The surface covered on the bacterial protein ImpA is a patch of β-strands rich in phenylalanine and valine, bordered by loops and a few charged side chains. The binder is a nanobody. Every statement about binding here is inferred from computed structures, and nothing has been measured.

Target sequence: MNPPFDIPAVDTKPVSNMYSDKVPAGFPSPAADYAERPLDLNDYCIKKPAATFFVRAQGDSMRGVGIYDNDLLVVDRSLSAAHRRIVIAVVDGEFTVKRLDLSDPDRPVLRAENPEYQDIHLKDGNELQIFGVVRNVIHSTLDV

Starting nanobody: EVQLVESGGGLVQAGGSLRLSCVASGIDIENLLLAWYRQPPGNERDWVATIALDFTKYADSVKGRFTVSRDNAKNTLYLQMNSLEPEDTATYYCWDQLYDIWGQGTLVTVSS

This is the structural model for those sequences.
């Protein structure tokens, strides 16, 4: 999928219906009827287009939840930045992807999901700017 | 194929204004996270402003003086710079987070 907002109209049926939804191997012939049902990845991932933007994950700090370096992240500003959600944040001008920890609402923490990385503890006077909530992660398997 | 091209830099007197443009080609900018950076002479590149959708964030040094915006129909990112000071002298770059693409830069010189 091309992440810019000239997202191509996915033909209802490219040669592969299944860039993001996989049909199990060995699915019976009646599955041919289901496999011919159109799947539009944009409809699946983009619930509120006017509130949706895309970023690339950088680094491995979120590996524990299946987010790897260079994954495409679908970010939705219409979702609330609630406790334990994975968010895009800017801290002192630096973009980051973390899990939001609001166990103490007066002292938010941005948690890494990788034990080799440190959490970001916001000090008094720092402002946490949440750009949106990560709704989907798209990981390419062609480079493994 | 994806390119960002800045323009609008030049020489301006302190207290003056300039508007920088960054025209994108090969991508649509509407749903991208975009930013402006600047590199003062002999110094490292500093963050200036970020925009995603209608959400904006600014470095403290430019808050209240600079405004980032975009025109999706023209596929162009803007930086309006007001009340310019000599310390704003730098080469200004636009940046696209998704493709990690930088423009070539446009020089702004603010004289006292």
């Amino acid at each position: 999928m091309n992440p810019p907002f000239d997202i191509p109209a996915v033909d209802t049926k490219p040669v592969s219906n299944m860039y993001s939804d996989k049909v199990p191997a060995g699915f019976p012939s009646p599955a041919a009827d289901y496999a011919e049902r159109p799947l539009d990845l944009n409809d699946y991932c983009i619930k509120k287009p006017a509130a949706t933007f895309f970023v690339r994950a950088q680094g491995d700090s979120m590996r524990g939840v299946g987010i790897y370096d260079n994954d495409l992240l679908v970010v939705d500003r219409s979702l609330s930045a609630a406790h334990r959600r994975i968010v895009i944040a800017v801290v002192d001008g630096e973009f980051t992807v973390k899990r939001l920890d609001l166990s103490d609402p007066d002292r938010p923490v941005l948690r890494a999901e990788n034990p080799e990385y440190q959490d970001i503890h916001l000090k008094d006077g720092n402002e946490l700017q949440i750009f949106g909530v990560v709704r989907n992660v798209i990981h390419s398997t062609l480079d493994v | 194929e994806v390119q960002l091209v800045e323009s609008g830099g030049g020489l301006v007197q302190a207290g003056g204004s300039l508007r920088l443009s960054c025209v994108a080609s090969g991508i649509d900018i509407e749903n991208l996270l975009l930013a402006w950076y600047r590199q003062p002479p002999g110094n490292e590149r500093d963050w200036v402003a970020t925009i995603a959708l209608d959400f904006t964030k600014y470095a403290d040094s430019v808050k209240g003086r600079f405004t980032v915006s975009r025109d999706n129909a023209k596929n162009t990112l803007y930086l309006q710079m007001n009340s310019l000071e000599p310390e704003d002298t730098a080469t200004y770059y636009c940046w696209d987070q998704l493709y990690d693409i930088w423009g070539q830069g446009t020089l702004v010189t603010v004289s006292s």

Residues are numbered sequentially along each chain, not by an antibody scheme. Each round changes the baseline, the best nanobody so far.

## Round 1: L33E and Q97W

Together, L33E and Q97W are strongly disfavored by the calculation. In the baseline, L33 of CDR1 rests on target F53, V55 and F131, while Q97 of CDR3 meets target V55 and F95 and hydrogen-bonds to the R56 backbone. The variant cannot be placed reliably. Burying a charge or crowding in an indole could each be responsible.

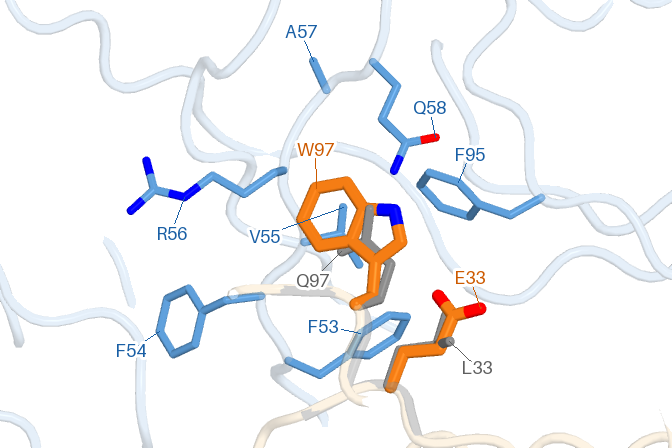
L33E and Q97W overlaid on the earlier pose near target F53, V55 and F95, with old side chains gray, new ones orange and target residues blue. Only one of the repeated predictions is pictured each time, with dashes for its possible hydrogen bonds; only those that persist from model to model count as bonds in the text.

## Round 2: L53R and L98A

The pair L53R and L98A is predicted to be harmful. Binder L53, in CDR2, lies against target A51, T52, F53 and R77; binder L98, in CDR3, covers target F54 through R56. No dependable pose emerges. Arginine may repel target R77, and alanine offers less nonpolar surface, but their effects cannot be separated.

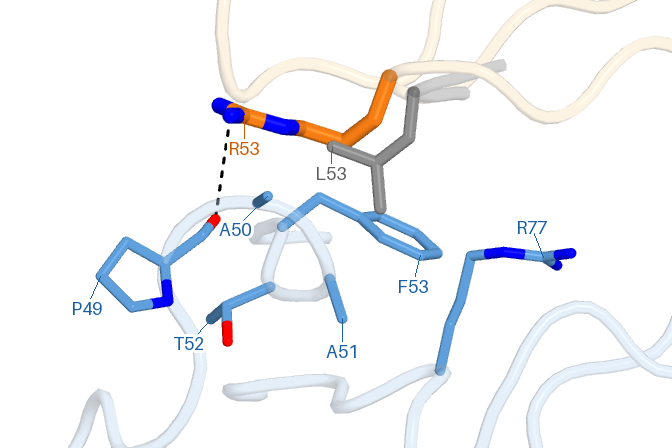
L53R beside target A51, T52, F53 and R77.

## Round 3: L53Y and Q97I

The calculation strongly disfavors L53Y with Q97I, and the starting design stays. The binding geometry becomes uncertain. Tyrosine may be too bulky for the leucine's place, and isoleucine cannot reproduce the glutamine's side-chain hydrogen bond to target R56.

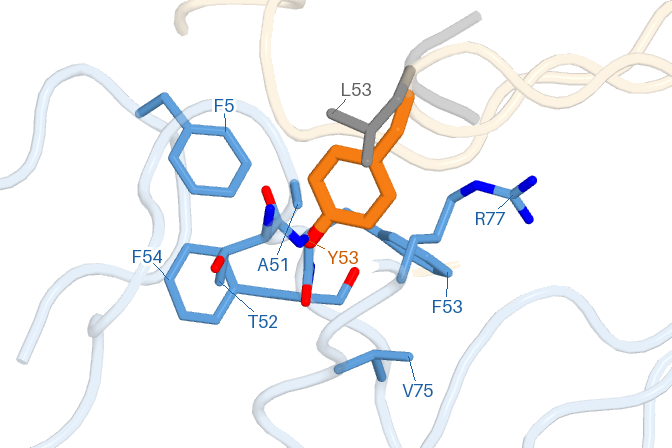
L53Y overlaid on the earlier pose, near target A51, F53 and R77.

## Round 4: D28T and T50Y

D28T with T50Y is predicted to be helpful, and both enter the baseline. In CDR2, T50 reaches only target F131; tyrosine also reaches target V90 and G93 and hydrogen-bonds to the G93 backbone. In CDR1, position 28 goes from no lasting contact to grazing target A9. The tyrosine, pairing a nonpolar ring with a polar tip, is the likelier contributor, although it is not tested alone.

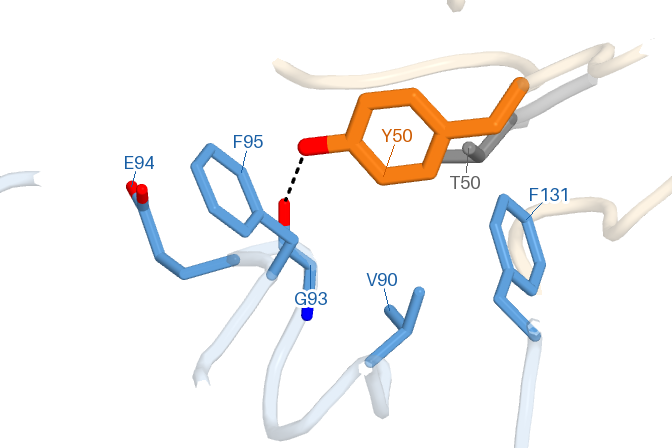
T50Y with target V90, G93, F95 and F131.

## Round 5: L32I

L32I, in CDR1, is disfavored by the calculation. Leucine only brushes target F54, and isoleucine brushes target F53 too, yet the nanobody shifts. Binder Y50 and A52 gain target F95, and binder L53 gains target F131. Meanwhile binder L33 loses target V55 and F131, and framework W47 loses target G93. Position 32 may therefore help set how the loop sits.

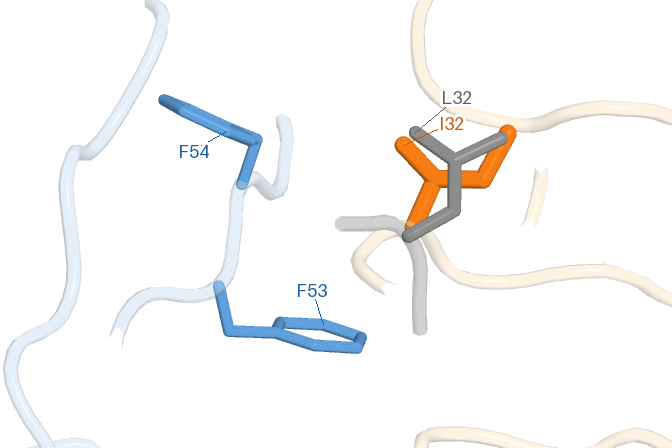
L32I next to target F53 and F54.

## Round 6: L98R and D100L

Two CDR3 changes, L98R and D100L, are predicted to be very harmful. Binder L98 lies against target V55 and R56, whereas binder D100 has no consistent partner. The variant has no trustworthy placement. A positive charge beside target R56 is a plausible cause, though losing the aspartate may also disturb the loop.

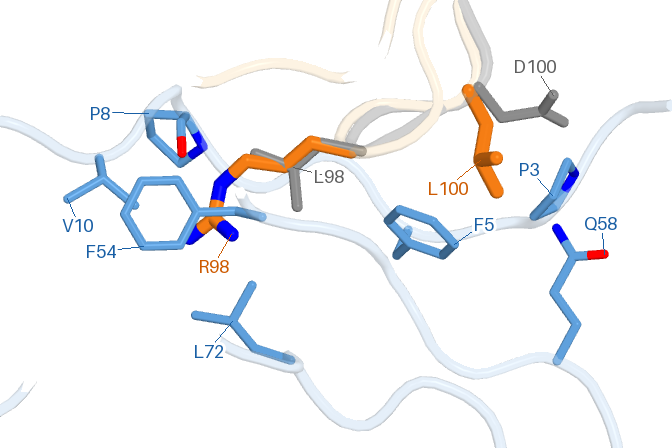
L98R and D100L overlaid on the earlier pose, among target F5, F54, Q58 and L72.

## Round 7: A52K and D100N

Combining A52K with D100N is heavily disfavored by the calculation. The small A52 of CDR2 fits against target F53 and F131, where a long, charged lysine probably lacks room. With no reliable pose and binder D100 replaced as well, that remains an inference.

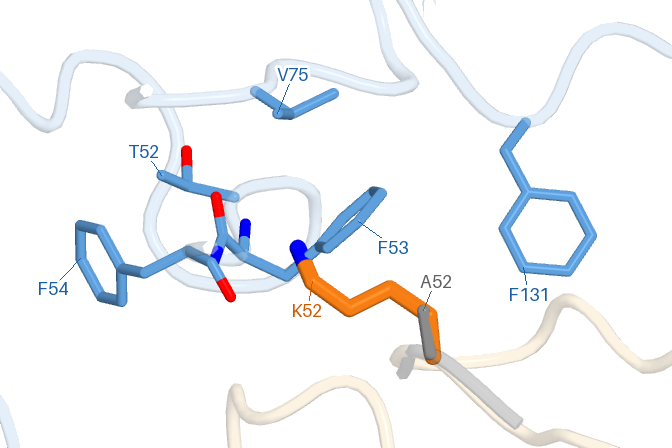
A52K overlaid on the earlier pose, near target F53, V75 and F131.

## Round 8: F55Y and L98F

F55Y and L98F together are predicted to be harmless but bring no gain, so neither is kept. In CDR2, Y55 retains target R77 and F131 and trades packing against target I130 for a hydrogen bond to its backbone. Binder F98 adds target F54 and L72 and a backbone hydrogen bond with target R56. Losses may offset this: binder N31 gives up its bond to target P49, and binder A52 leaves target F131.

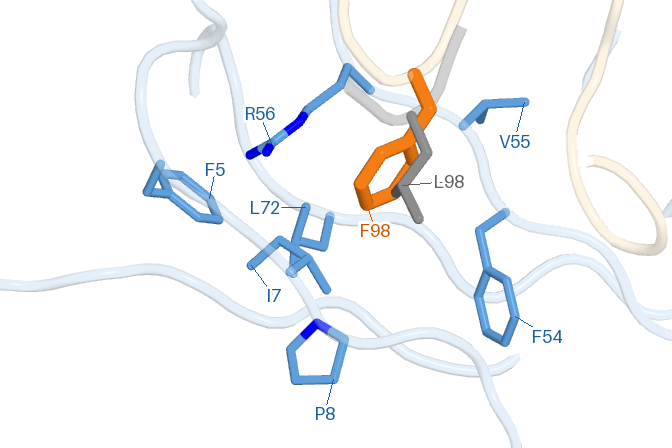
L98F with target F54, V55, R56 and L72.

## Round 9: Y99V

On its own, Y99V in CDR3 is predicted to be very harmful. The tyrosine merely skims target F5 and D6, yet with valine the complex is no longer modelled confidently. Such light contacts do not explain the loss; the ring may support the loop's shape.

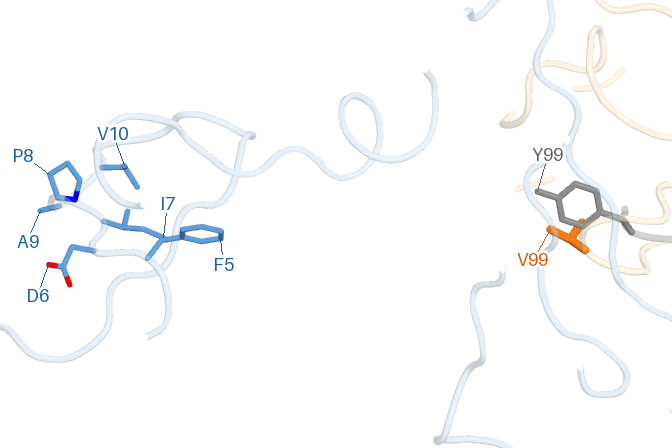
Y99V near target F5 through V10.

## Round 10: Y50R

The calculation strongly disfavors Y50R. The tyrosine spans target V90, G93 and F131, and the arginine variant finds no convincing pose. A charged group is probably a poor substitute for a ring on this largely nonpolar patch.

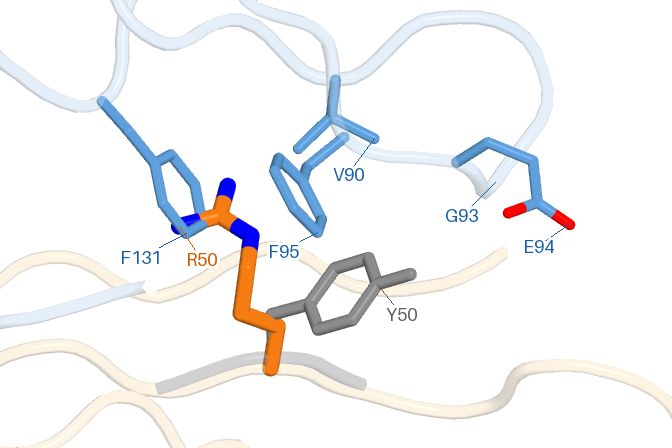
Y50R overlaid on the earlier pose, near target V90, G93 and F131.

## Round 11: F55A

F55A is favored by the calculation and joins the baseline. Alanine gives up target I130 but still touches target R77 and F131. Its neighbors gain: binder D54 forms a salt bridge with target R77, and binder T56 makes a backbone hydrogen bond to target Q129, although binder L33 loses target F131. Removing the ring seems to let CDR2 settle into these polar contacts.

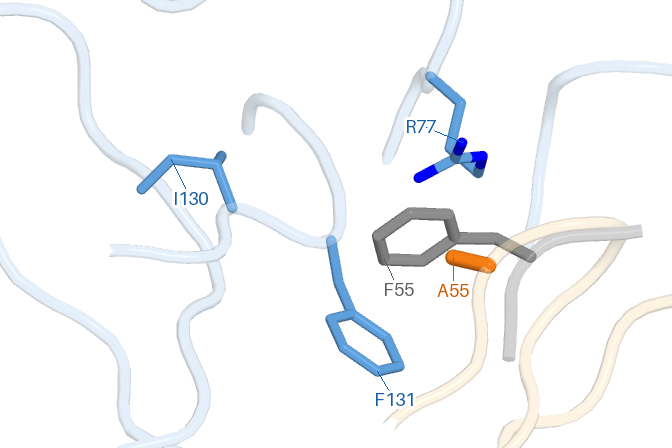
F55A with target R77, I130 and F131.

## Round 12: N31V and K57N

N31V with K57N is predicted to be neutral, and the baseline stands. In CDR1, valine loses the asparagine's hydrogen bonds to the backbone of target P49 and T52, but keeps both packing and backbone pairing with target F54. In CDR2, N57 keeps target V90 and F131 and adds Q129. Either the lost bonds matter little or the two changes cancel.

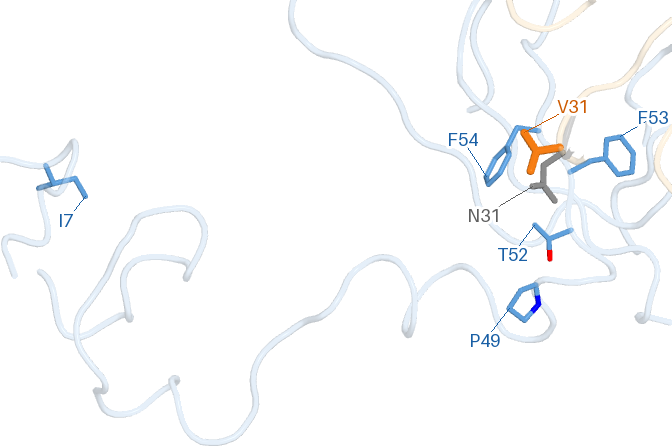
N31V beside target P49, T52 and F54.

## Round 13: L53W and Y99M

L53W plus Y99M is strongly disfavored by the calculation, and the pose becomes uncertain. Tryptophan may overfill the space by target A51, F53 and R77. However, round 9 shows that replacing binder Y99 can be damaging by itself.

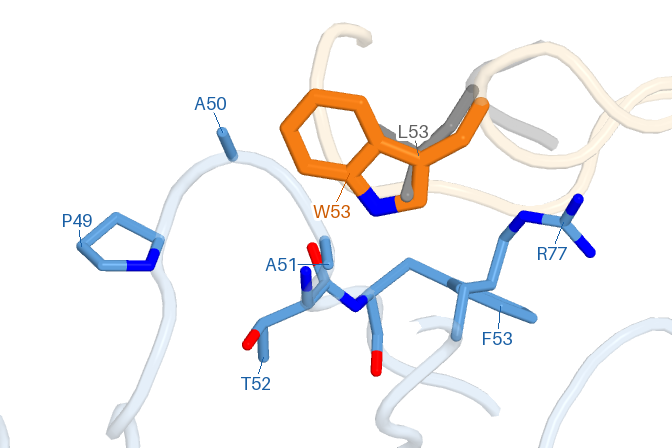
L53W near target P49 through F53 and R77.

## Round 14: A55Q

A55Q is predicted to be very harmful. Glutamine keeps target R77 and F131 and even adds a hydrogen bond to the F131 backbone. But binder T56 loses its bond to target Q129, binder L33 leaves target F53, and binder K57 leaves target V90. The longer side chain apparently disturbs the fit that alanine allows.

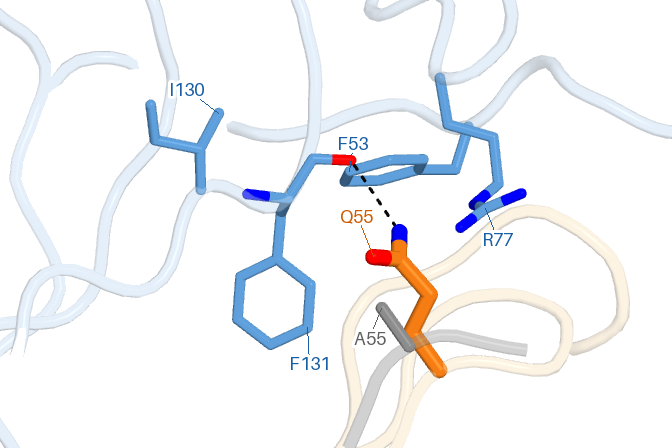
A55Q with target F53, R77, I130 and F131.

## Round 15: K57A

The calculation favors K57A, which is carried forward. Lysine and alanine both touch target V90 and F131, so the contacts alone do not explain the gain. Alanine may provide that packing without the cost of confining a flexible, charged side chain beside nonpolar residues.

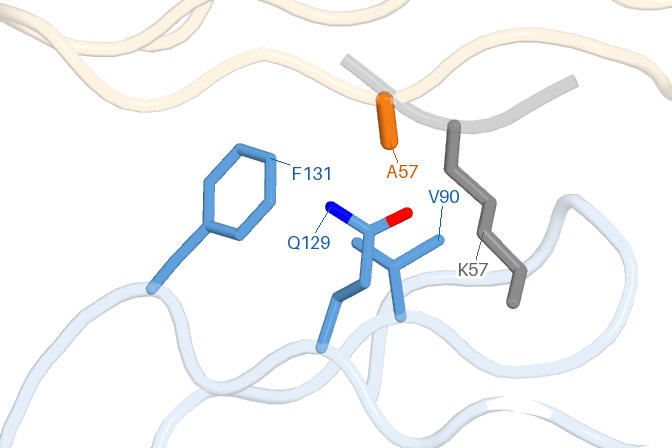
K57A beside target V90, Q129 and F131.

## Round 16: Y50R

Tried on the updated baseline, Y50R is again predicted to be very harmful. Arginine keeps the hydrogen bond to the target G93 backbone and the contact with target F131, but loses target V90 and F95. This suggests that the tyrosine's ring packing matters beyond its hydrogen bond.

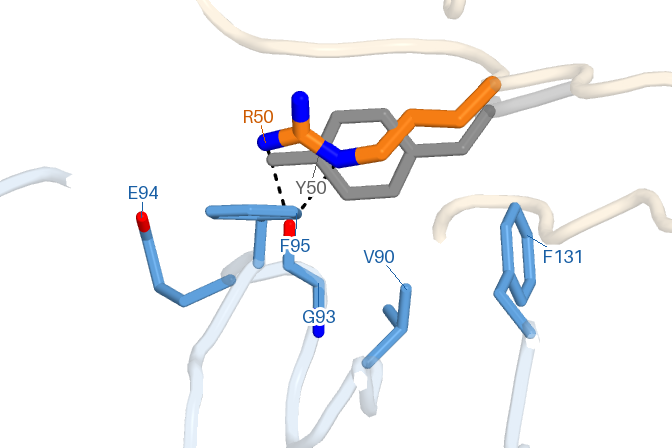
Y50R with target V90, G93, F95 and F131.

## The resulting design and what the target prefers

The best design carries D28T, T50Y, F55A and K57A. The calculation favors it over the start by a wide margin and models its interface confidently.

Final nanobody: EVQLVESGGGLVQAGGSLRLSCVASGITIENLLLAWYRQPPGNERDWVAYIALDATAYADSVKGRFTVSRDNAKNTLYLQMNSLEPEDTATYYCWDQLYDIWGQGTLVTVSS

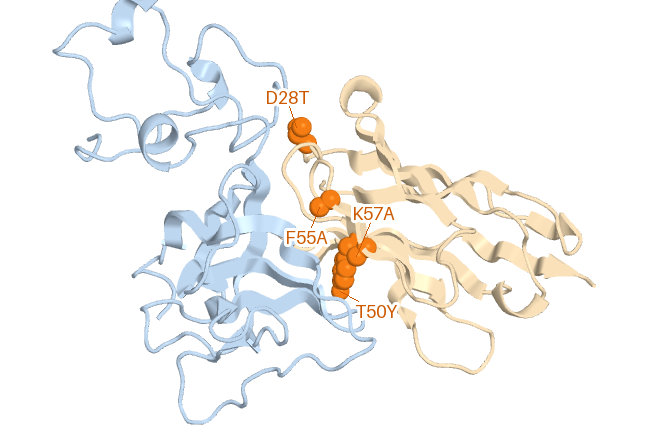
The whole final complex, with the target pale blue, the binder pale orange and side chains that differ from the start as orange spheres.

The predictions favor uncharged cover for target F53, V55, V90, F95 and F131. On the binder, that means leucine at 33, alanine at 52 and a tyrosine at 50 that also bonds to the target G93 backbone. Binder L53 and L98 extend the packing, while N31 and Q97 hydrogen-bond to the target's backbone. Valine at 31 and phenylalanine at 98 appear tolerated, each within a paired change.

At binder positions 55 and 57, the predictions favor alanine, with neighboring D54 and T56 engaging target R77 and Q129. They also favor keeping binder L32 and Y99, however slight their contacts. They argue against arginine at binder position 50 and glutamine at 55 and, less certainly because those changes come in pairs, against charge at 33, 52, 53 or 98 and large aromatic rings at 53 or 97.